The starting design was a 66-residue minibinder of two helices joined by a loop, modelled against a DUF1492 domain-containing protein from Facklamia hominis. Both binder helices lay along one long target helix, while the end of helix 1 and the loop reached an aromatic patch beyond it.

Target sequence: MKVTSNISPFPKQKTLSSTTEDTLIKMLDLSEQINQYIDRVVDLKKEINEAIIALGNEEEKTILEKRYVCFIVWEQIALDMGYSLQNCFKIHKRALSNIEVTS

Starting design: MLSKREKKIEALKREIREMEEMRSNLIYPYEKYEISGEDEKQFFILLRKIEKHLRELRRMLRKAEQ

Here is the predicted structure of the unmutated complex.
């Protein structure tokens, strides 16, 4: 439970948003601020990976994994799968329409 | 041997490169294919998230290198 005091050790009011979180980060020293923003990037990478894993279509999953988890260049992905680049890009587009990433 | 500060700078640089790579690979198929997605919603959500994180990381790197 928060103490109702207006004394400076306790934040007085916060908005429920990413803006509120950004305000709290500014209160940290630079090293901790860097850690927090890197953690946010790690969280995005995890969200993307989980969204890829949740795909039901194996070709869609494979293309997204190769590209965004393994960082394999597109030309090599096409060779690996035995597809044209154009076909890979069509599958990629379809895969993106099927993933679920929160805004 | 790198100092704590130098290690943080290297971590920031690594994350920026990875986010830039991710952004580039997200955009490239759409440029090459020349066909927009029917709804493109997830493309723009991902693009906005990546670009937001890049701005934040780049700002931190500038501060760290002052």
């Amino acid at each position: 439970m928060k103490v109702t005091s207006n004394i400076s050790p306790f934040p007085k009011q916060k908005t429920l948003s990413s803006t509120t979180e950004d305000t709290l980060i500014k209160m940290l020293d630079l090293s901790e601020q860097i850690n927090q923003y890197i953690d946010r990037v790690v969280d995005l990478k995890k969200e993307i990976n989980e969204a890829i894993i949740a795909l039901g279509n194996e070709e869609e999953k494979t293309i997204l994994e190769k590209r965004y988890v393994c960082f394999i260049v597109w030309e090599q992905i096409a060779l690996d799968m035995g597809y044209s680049l154009q076909n890979c890009f069509k599958i990629h587009k379809r895969a993106l329409s099927n993933i679920e990433v929160t805004s | 041997m790198l100092s704590k500060r130098e290690k943080k700078i290297e971590a920031l640089k690594r994350e920026i490169r990875e986010m830039e790579e991710m952004r580039s690979n997200l955009i490239y198929p759409y440029e090459k294919y020349e066909i927009s997605g029917e709804d493109e919603k997830q493309f723009f959500i991902l693009l906005r998230k990546i670009e937001k994180h890049l701005r934040e990381l780049r700002r931190m790197l500038r501060k760290a290198e002052q």

Binder L12, M19, H53, L57 and M60 covered the target helix from I34 to K45, flanked by salt bridges. Binder N25, Y28 and P29 met the aromatic patch of target Y68, W74 and F89, and helix 2 also touched the target's C-terminal tail. All structures and binding effects described here were computed, and none was measured. Each variant was compared with the baseline, the best design up to that point.

The first variant, M19N/M60L, replaced methionines that lay against target V41 and K45 (M19) and target Q33, I34 and Y37 (M60). It scored below the baseline. L60 kept the same partners, but N19 only grazed V41, suggesting that a short polar side chain covered this largely nonpolar surface poorly.

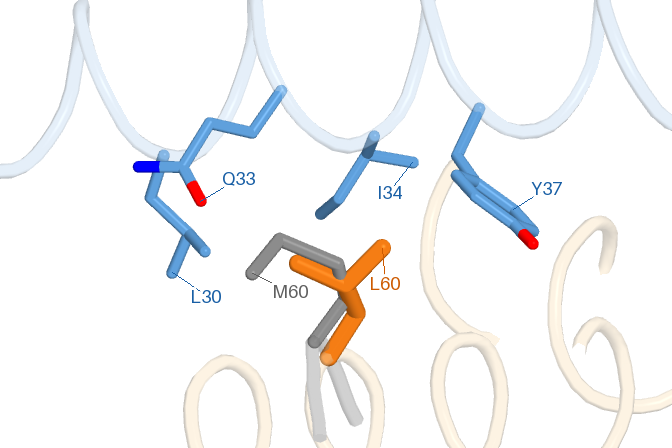
M60L beside target L30, Q33, I34 and Y37, with the old side chain in gray, the new one in orange and target residues in blue. These views use one predicted model apiece and draw its polar contacts as dashes; the discussion ignores those that don't recur across predictions.

P29E/I35V altered a proline nestled against target W74, F89 and H92 and a loop residue that brushed target K93. The pair was predicted to be severely damaging. No reliable binding arrangement emerged, so new contacts could not be read, although a charge would plausibly be unwelcome among those rings.

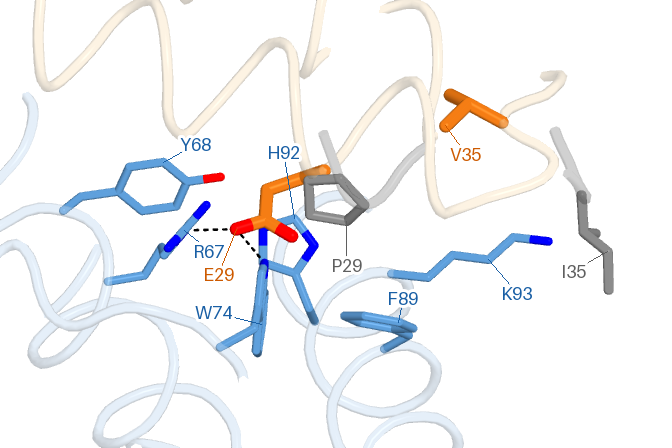
P29E/I35V with target W74, F89, H92 and K93.

In N25F/G37Q, the asparagine had hydrogen-bonded to target R67 and Y68, and the glycine had scarcely reached target K93. This variant scored far below the baseline. F25 leaned on R67 and W74, with a backbone hydrogen bond to the latter, but lost both original bonds; Q37 found no stable partner. The ring may have been too bulky, though removing a loop glycine could also have been costly.

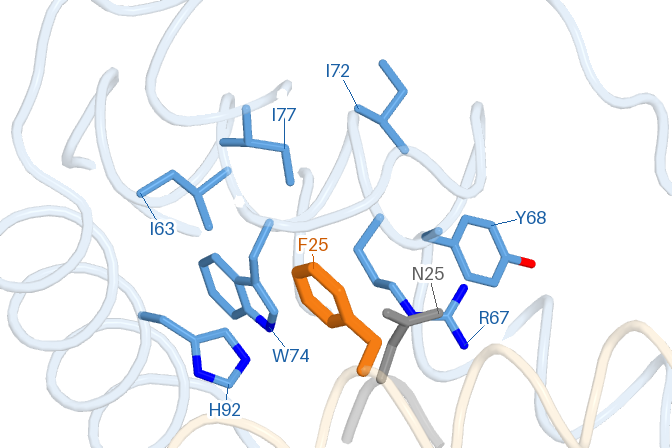
N25F with target R67, Y68 and W74.

E21N/M60L paired the leucine at 60 with replacement of a glutamate that formed a salt bridge with target R67 and touched F71. It was predicted to be damaging. N21 kept only a hydrogen bond to R67, and L60 no longer reached target Q33. The lost charge pair was a likely cost, but leucine could not be excluded.

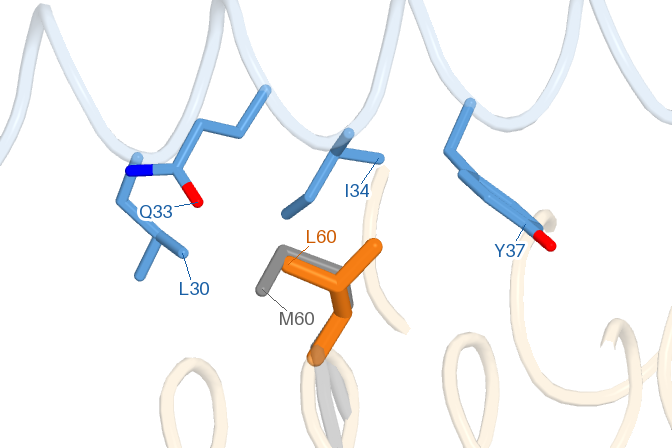
M60L with target L30, Q33, I34 and Y37.

L26M/A64V changed a leucine resting on target L96 and an alanine at the fringe of target L30 and I34. It scored below the baseline. M26 added contact with target Y68 and V64 settled against L30 and I34, gains that did not explain the decline.

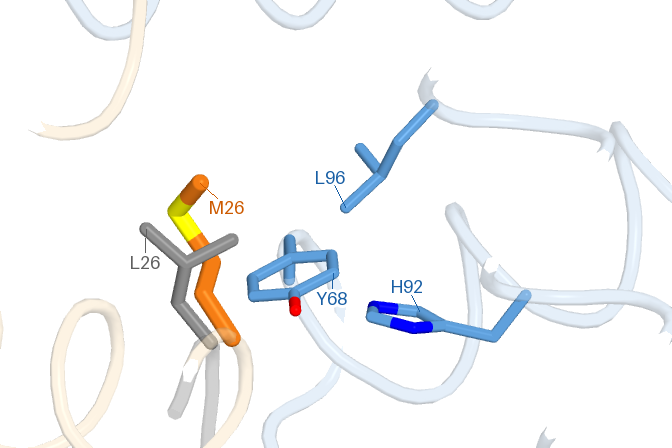
L26M with target Y68, H92 and L96.

I50V/R59Y involved an isoleucine that skimmed target L44 and an arginine hydrogen-bonded to target Y37. The substitutions were predicted to be tolerated, with no clear gain, and were not kept. V50 remained marginal and Y59 made no lasting contact, so the hydrogen bond appeared dispensable.

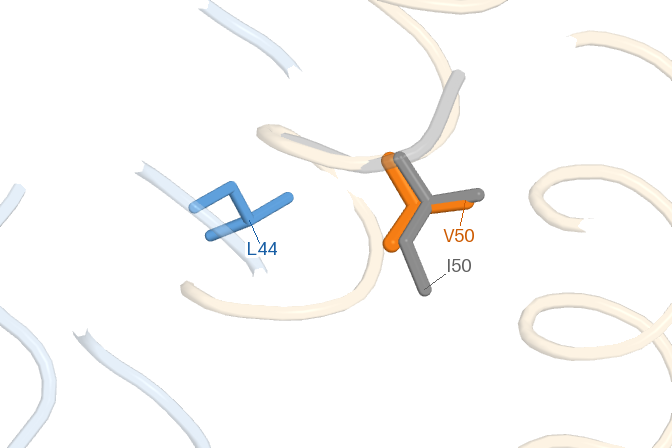
I50V with target L44.

Y28F/I45T modified a tyrosine lying on target W74 and F89 and an isoleucine touching target S103. The variant scored below the baseline. F28 retained both aromatic partners, whereas T45 hardly met the target's tail. Either weaker packing there or the missing hydroxyl at 28 could have been responsible.

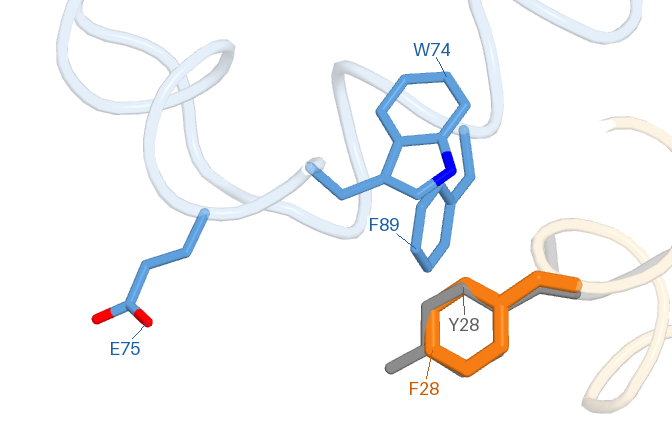
Y28F with target W74, E75 and F89.

N25G/I35F removed the asparagine side chain that engaged target R67 and Y68 and enlarged the loop residue near target K93. It scored above the baseline and replaced it. G25 made backbone hydrogen bonds to both Y68 and W74, and binder E18 and M22 gained contact with target F71. F35 had no persistent partner. Glycine probably let helix 1 sit closer, consistent with the phenylalanine result, although its effect was not isolated.

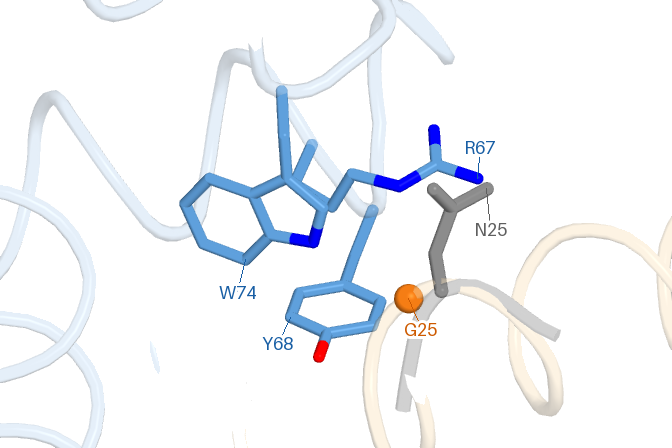
N25G with target R67, Y68 and W74.

On this background, M22Y/E34W replaced a methionine contacting target I48, Y68 and F71 and a glutamate against target K93. The score was essentially unchanged, and the baseline stood. Y22 kept those partners and added target K45, while W34 did not engage the target. Position 22 apparently had room for a ring.

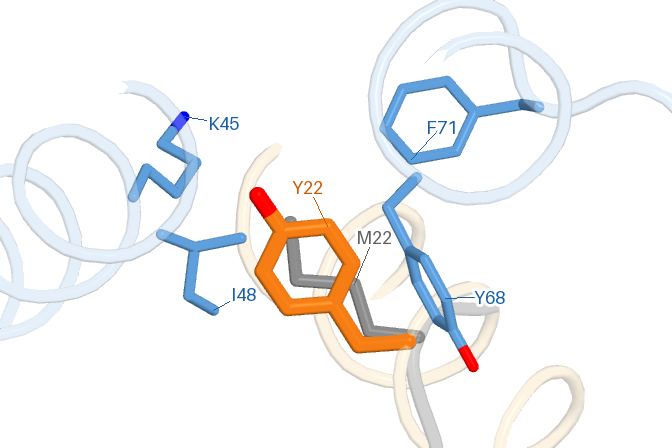
M22Y with target K45, I48, Y68 and F71.

K4R/P29I changed a lysine in glancing contact with target S31 and the proline on target W74 and F89. It was predicted to be strongly damaging. R4 made no stable contact. I29 touched both rings and H92, but the backbone hydrogen bonds from binder G25 and L26 to target Y68 disappeared. Since both proline replacements fared badly, proline may have set the local helix shape.

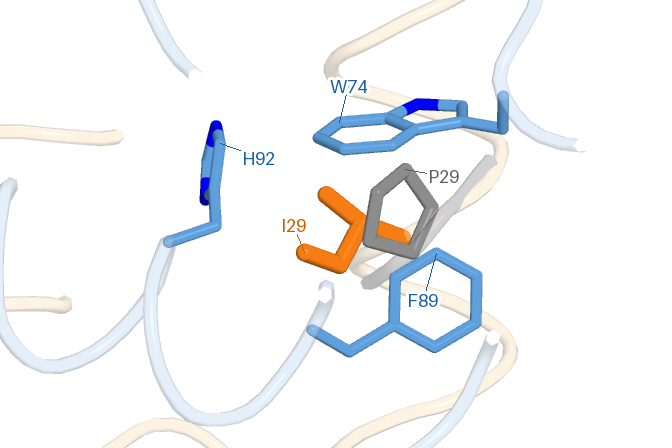
P29I with target W74, F89 and H92.

E15K/S24T reversed the charge of a glutamate that touched target I38 and paired with K45, and altered a serine with no regular partner. It scored level with the baseline and was not adopted. K15 lay on I38 and V41 despite the nearby positive K45, and T24 stayed unengaged. The salt bridge thus seemed to matter little.

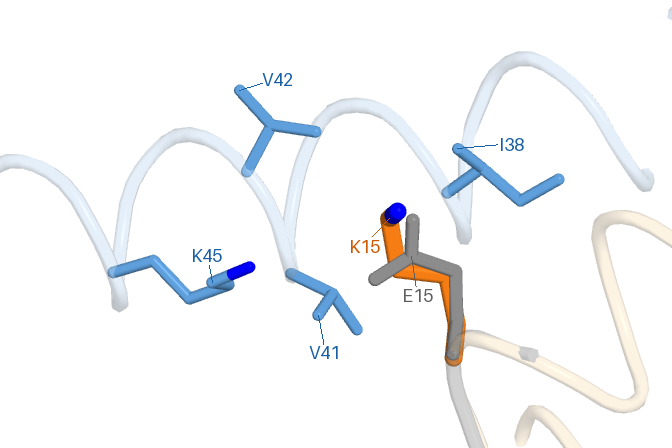
E15K with target I38, V41 and K45.

In L26F/Y28E, the leucine had contacted target Y68 and L96, while the tyrosine had covered target W74 and F89 and hydrogen-bonded to E75. The pair was predicted to be tolerated, leaving the baseline in place. F26 preserved the leucine's contacts, but E28 only brushed W74. New contacts from binder Y33 to target E75 may have compensated.

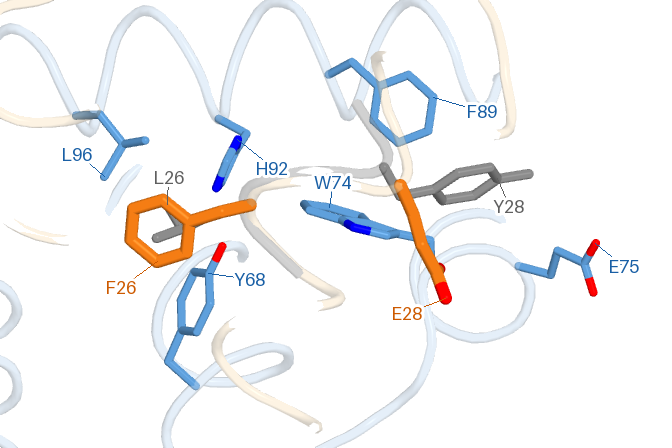
L26F/Y28E with target Y68, W74, E75, F89 and L96.

Y28R/E34G replaced the same tyrosine along with the loop glutamate against target K93. It was predicted to be advantageous and became the baseline. R28 still lay on target W74 and F89 and formed a salt bridge with E75, a setting suited to a flat, positive guanidinium group. G34 made a backbone hydrogen bond to K93, and binder D39 gained contacts with target L96 and S97. Either substitution could have supplied the gain.

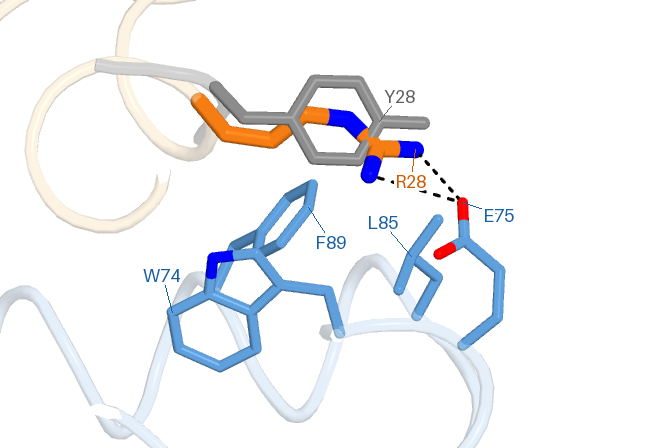
Y28R with target W74, E75, L85 and F89.

E15D/E38K shortened the glutamate beside target I38 and K45 and reversed the charge of another touching target S97. The variant scored about the same and was set aside. D15 contacted only target V41, and K38 stayed on S97, again suggesting that the salt bridge at 15 was expendable.

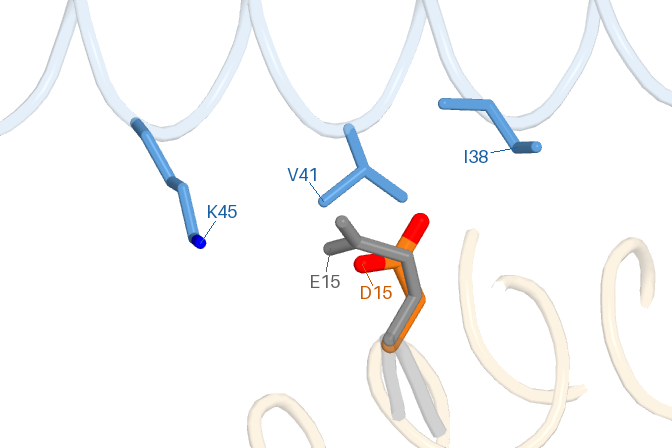
E15D with target I38, V41 and K45.

D39A/M60I changed the aspartate on target L96 and S97 and the methionine on target Q33, I34 and Y37. It was predicted to be tolerated but did not displace the baseline. A39 kept its packing without the backbone hydrogen bond to S97. I60 held all the methionine's partners and added target L30, so a branched nonpolar residue could apparently serve here.

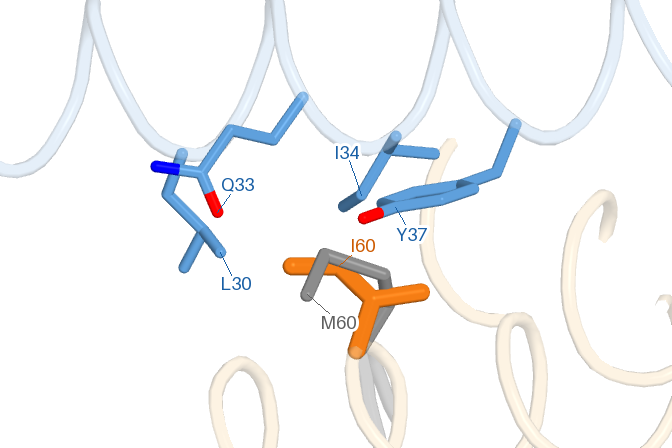
M60I with target L30, Q33, I34 and Y37.

E15L/M60E revisited the glutamate at target I38 and K45 and the methionine at target Q33, I34 and Y37. It scored below the baseline. L15 covered I38 and V41, whereas E60 retained only Y37, and binder K8 and L12 lost nearby contacts. Because position 15 had accepted other changes, the charge at 60 was the likelier cause.

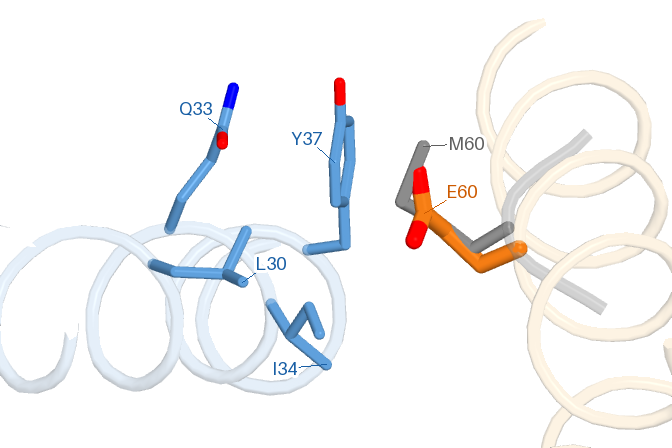
M60E with target L30, Q33, I34 and Y37.

D39A/H53R combined the alanine at 39 with replacement of a histidine that lay on target R40, V41 and L44 and hydrogen-bonded to the R40 backbone. The predicted effect was neutral, and the baseline was retained. A39 behaved as before, and R53 lost L44 but preserved the other contacts, which seemed sufficient.

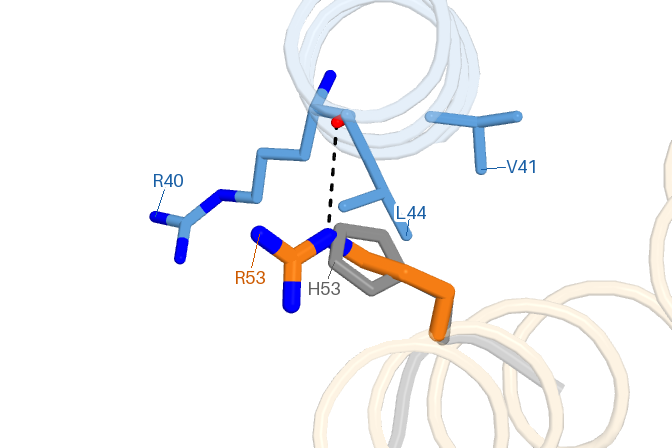
H53R with target R40, V41 and L44.

The best design overall therefore carried N25G/Y28R/E34G/I35F. It scored far above the starting design, and its interface was predicted with confidence.

Final design: MLSKREKKIEALKREIREMEEMRSGLIRPYEKYGFSGEDEKQFFILLRKIEKHLRELRRMLRKAEQ

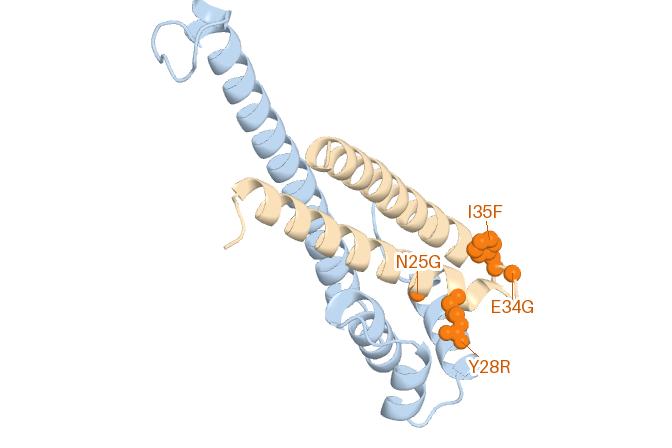
The final complex, with the target in pale blue, the binder in pale orange and side chains that differ from the start as orange spheres.

Within the limits of paired substitutions, the predictions favored a close fit at the target's aromatic patch: glycine at binder position 25 for backbone bonds to target Y68 and W74, proline at 29 against target W74 and F89, and arginine at 28 reaching target E75. They also favored glycine at loop position 34 and glutamate at 21 opposite target R67. Large hydrophobic residues suited binder positions 19, 22 and 26, and methionine or isoleucine suited 60, while binder L12, L46, K49 and L57 remained untested parts of the interface. Binder positions 15, 38, 39, 53 and 59 appeared permissive. The changes to avoid, on these predictions, were replacing the proline, adding bulk at 25, placing short polar residues at 19 or 45, and introducing a negative charge or perhaps leucine at 60.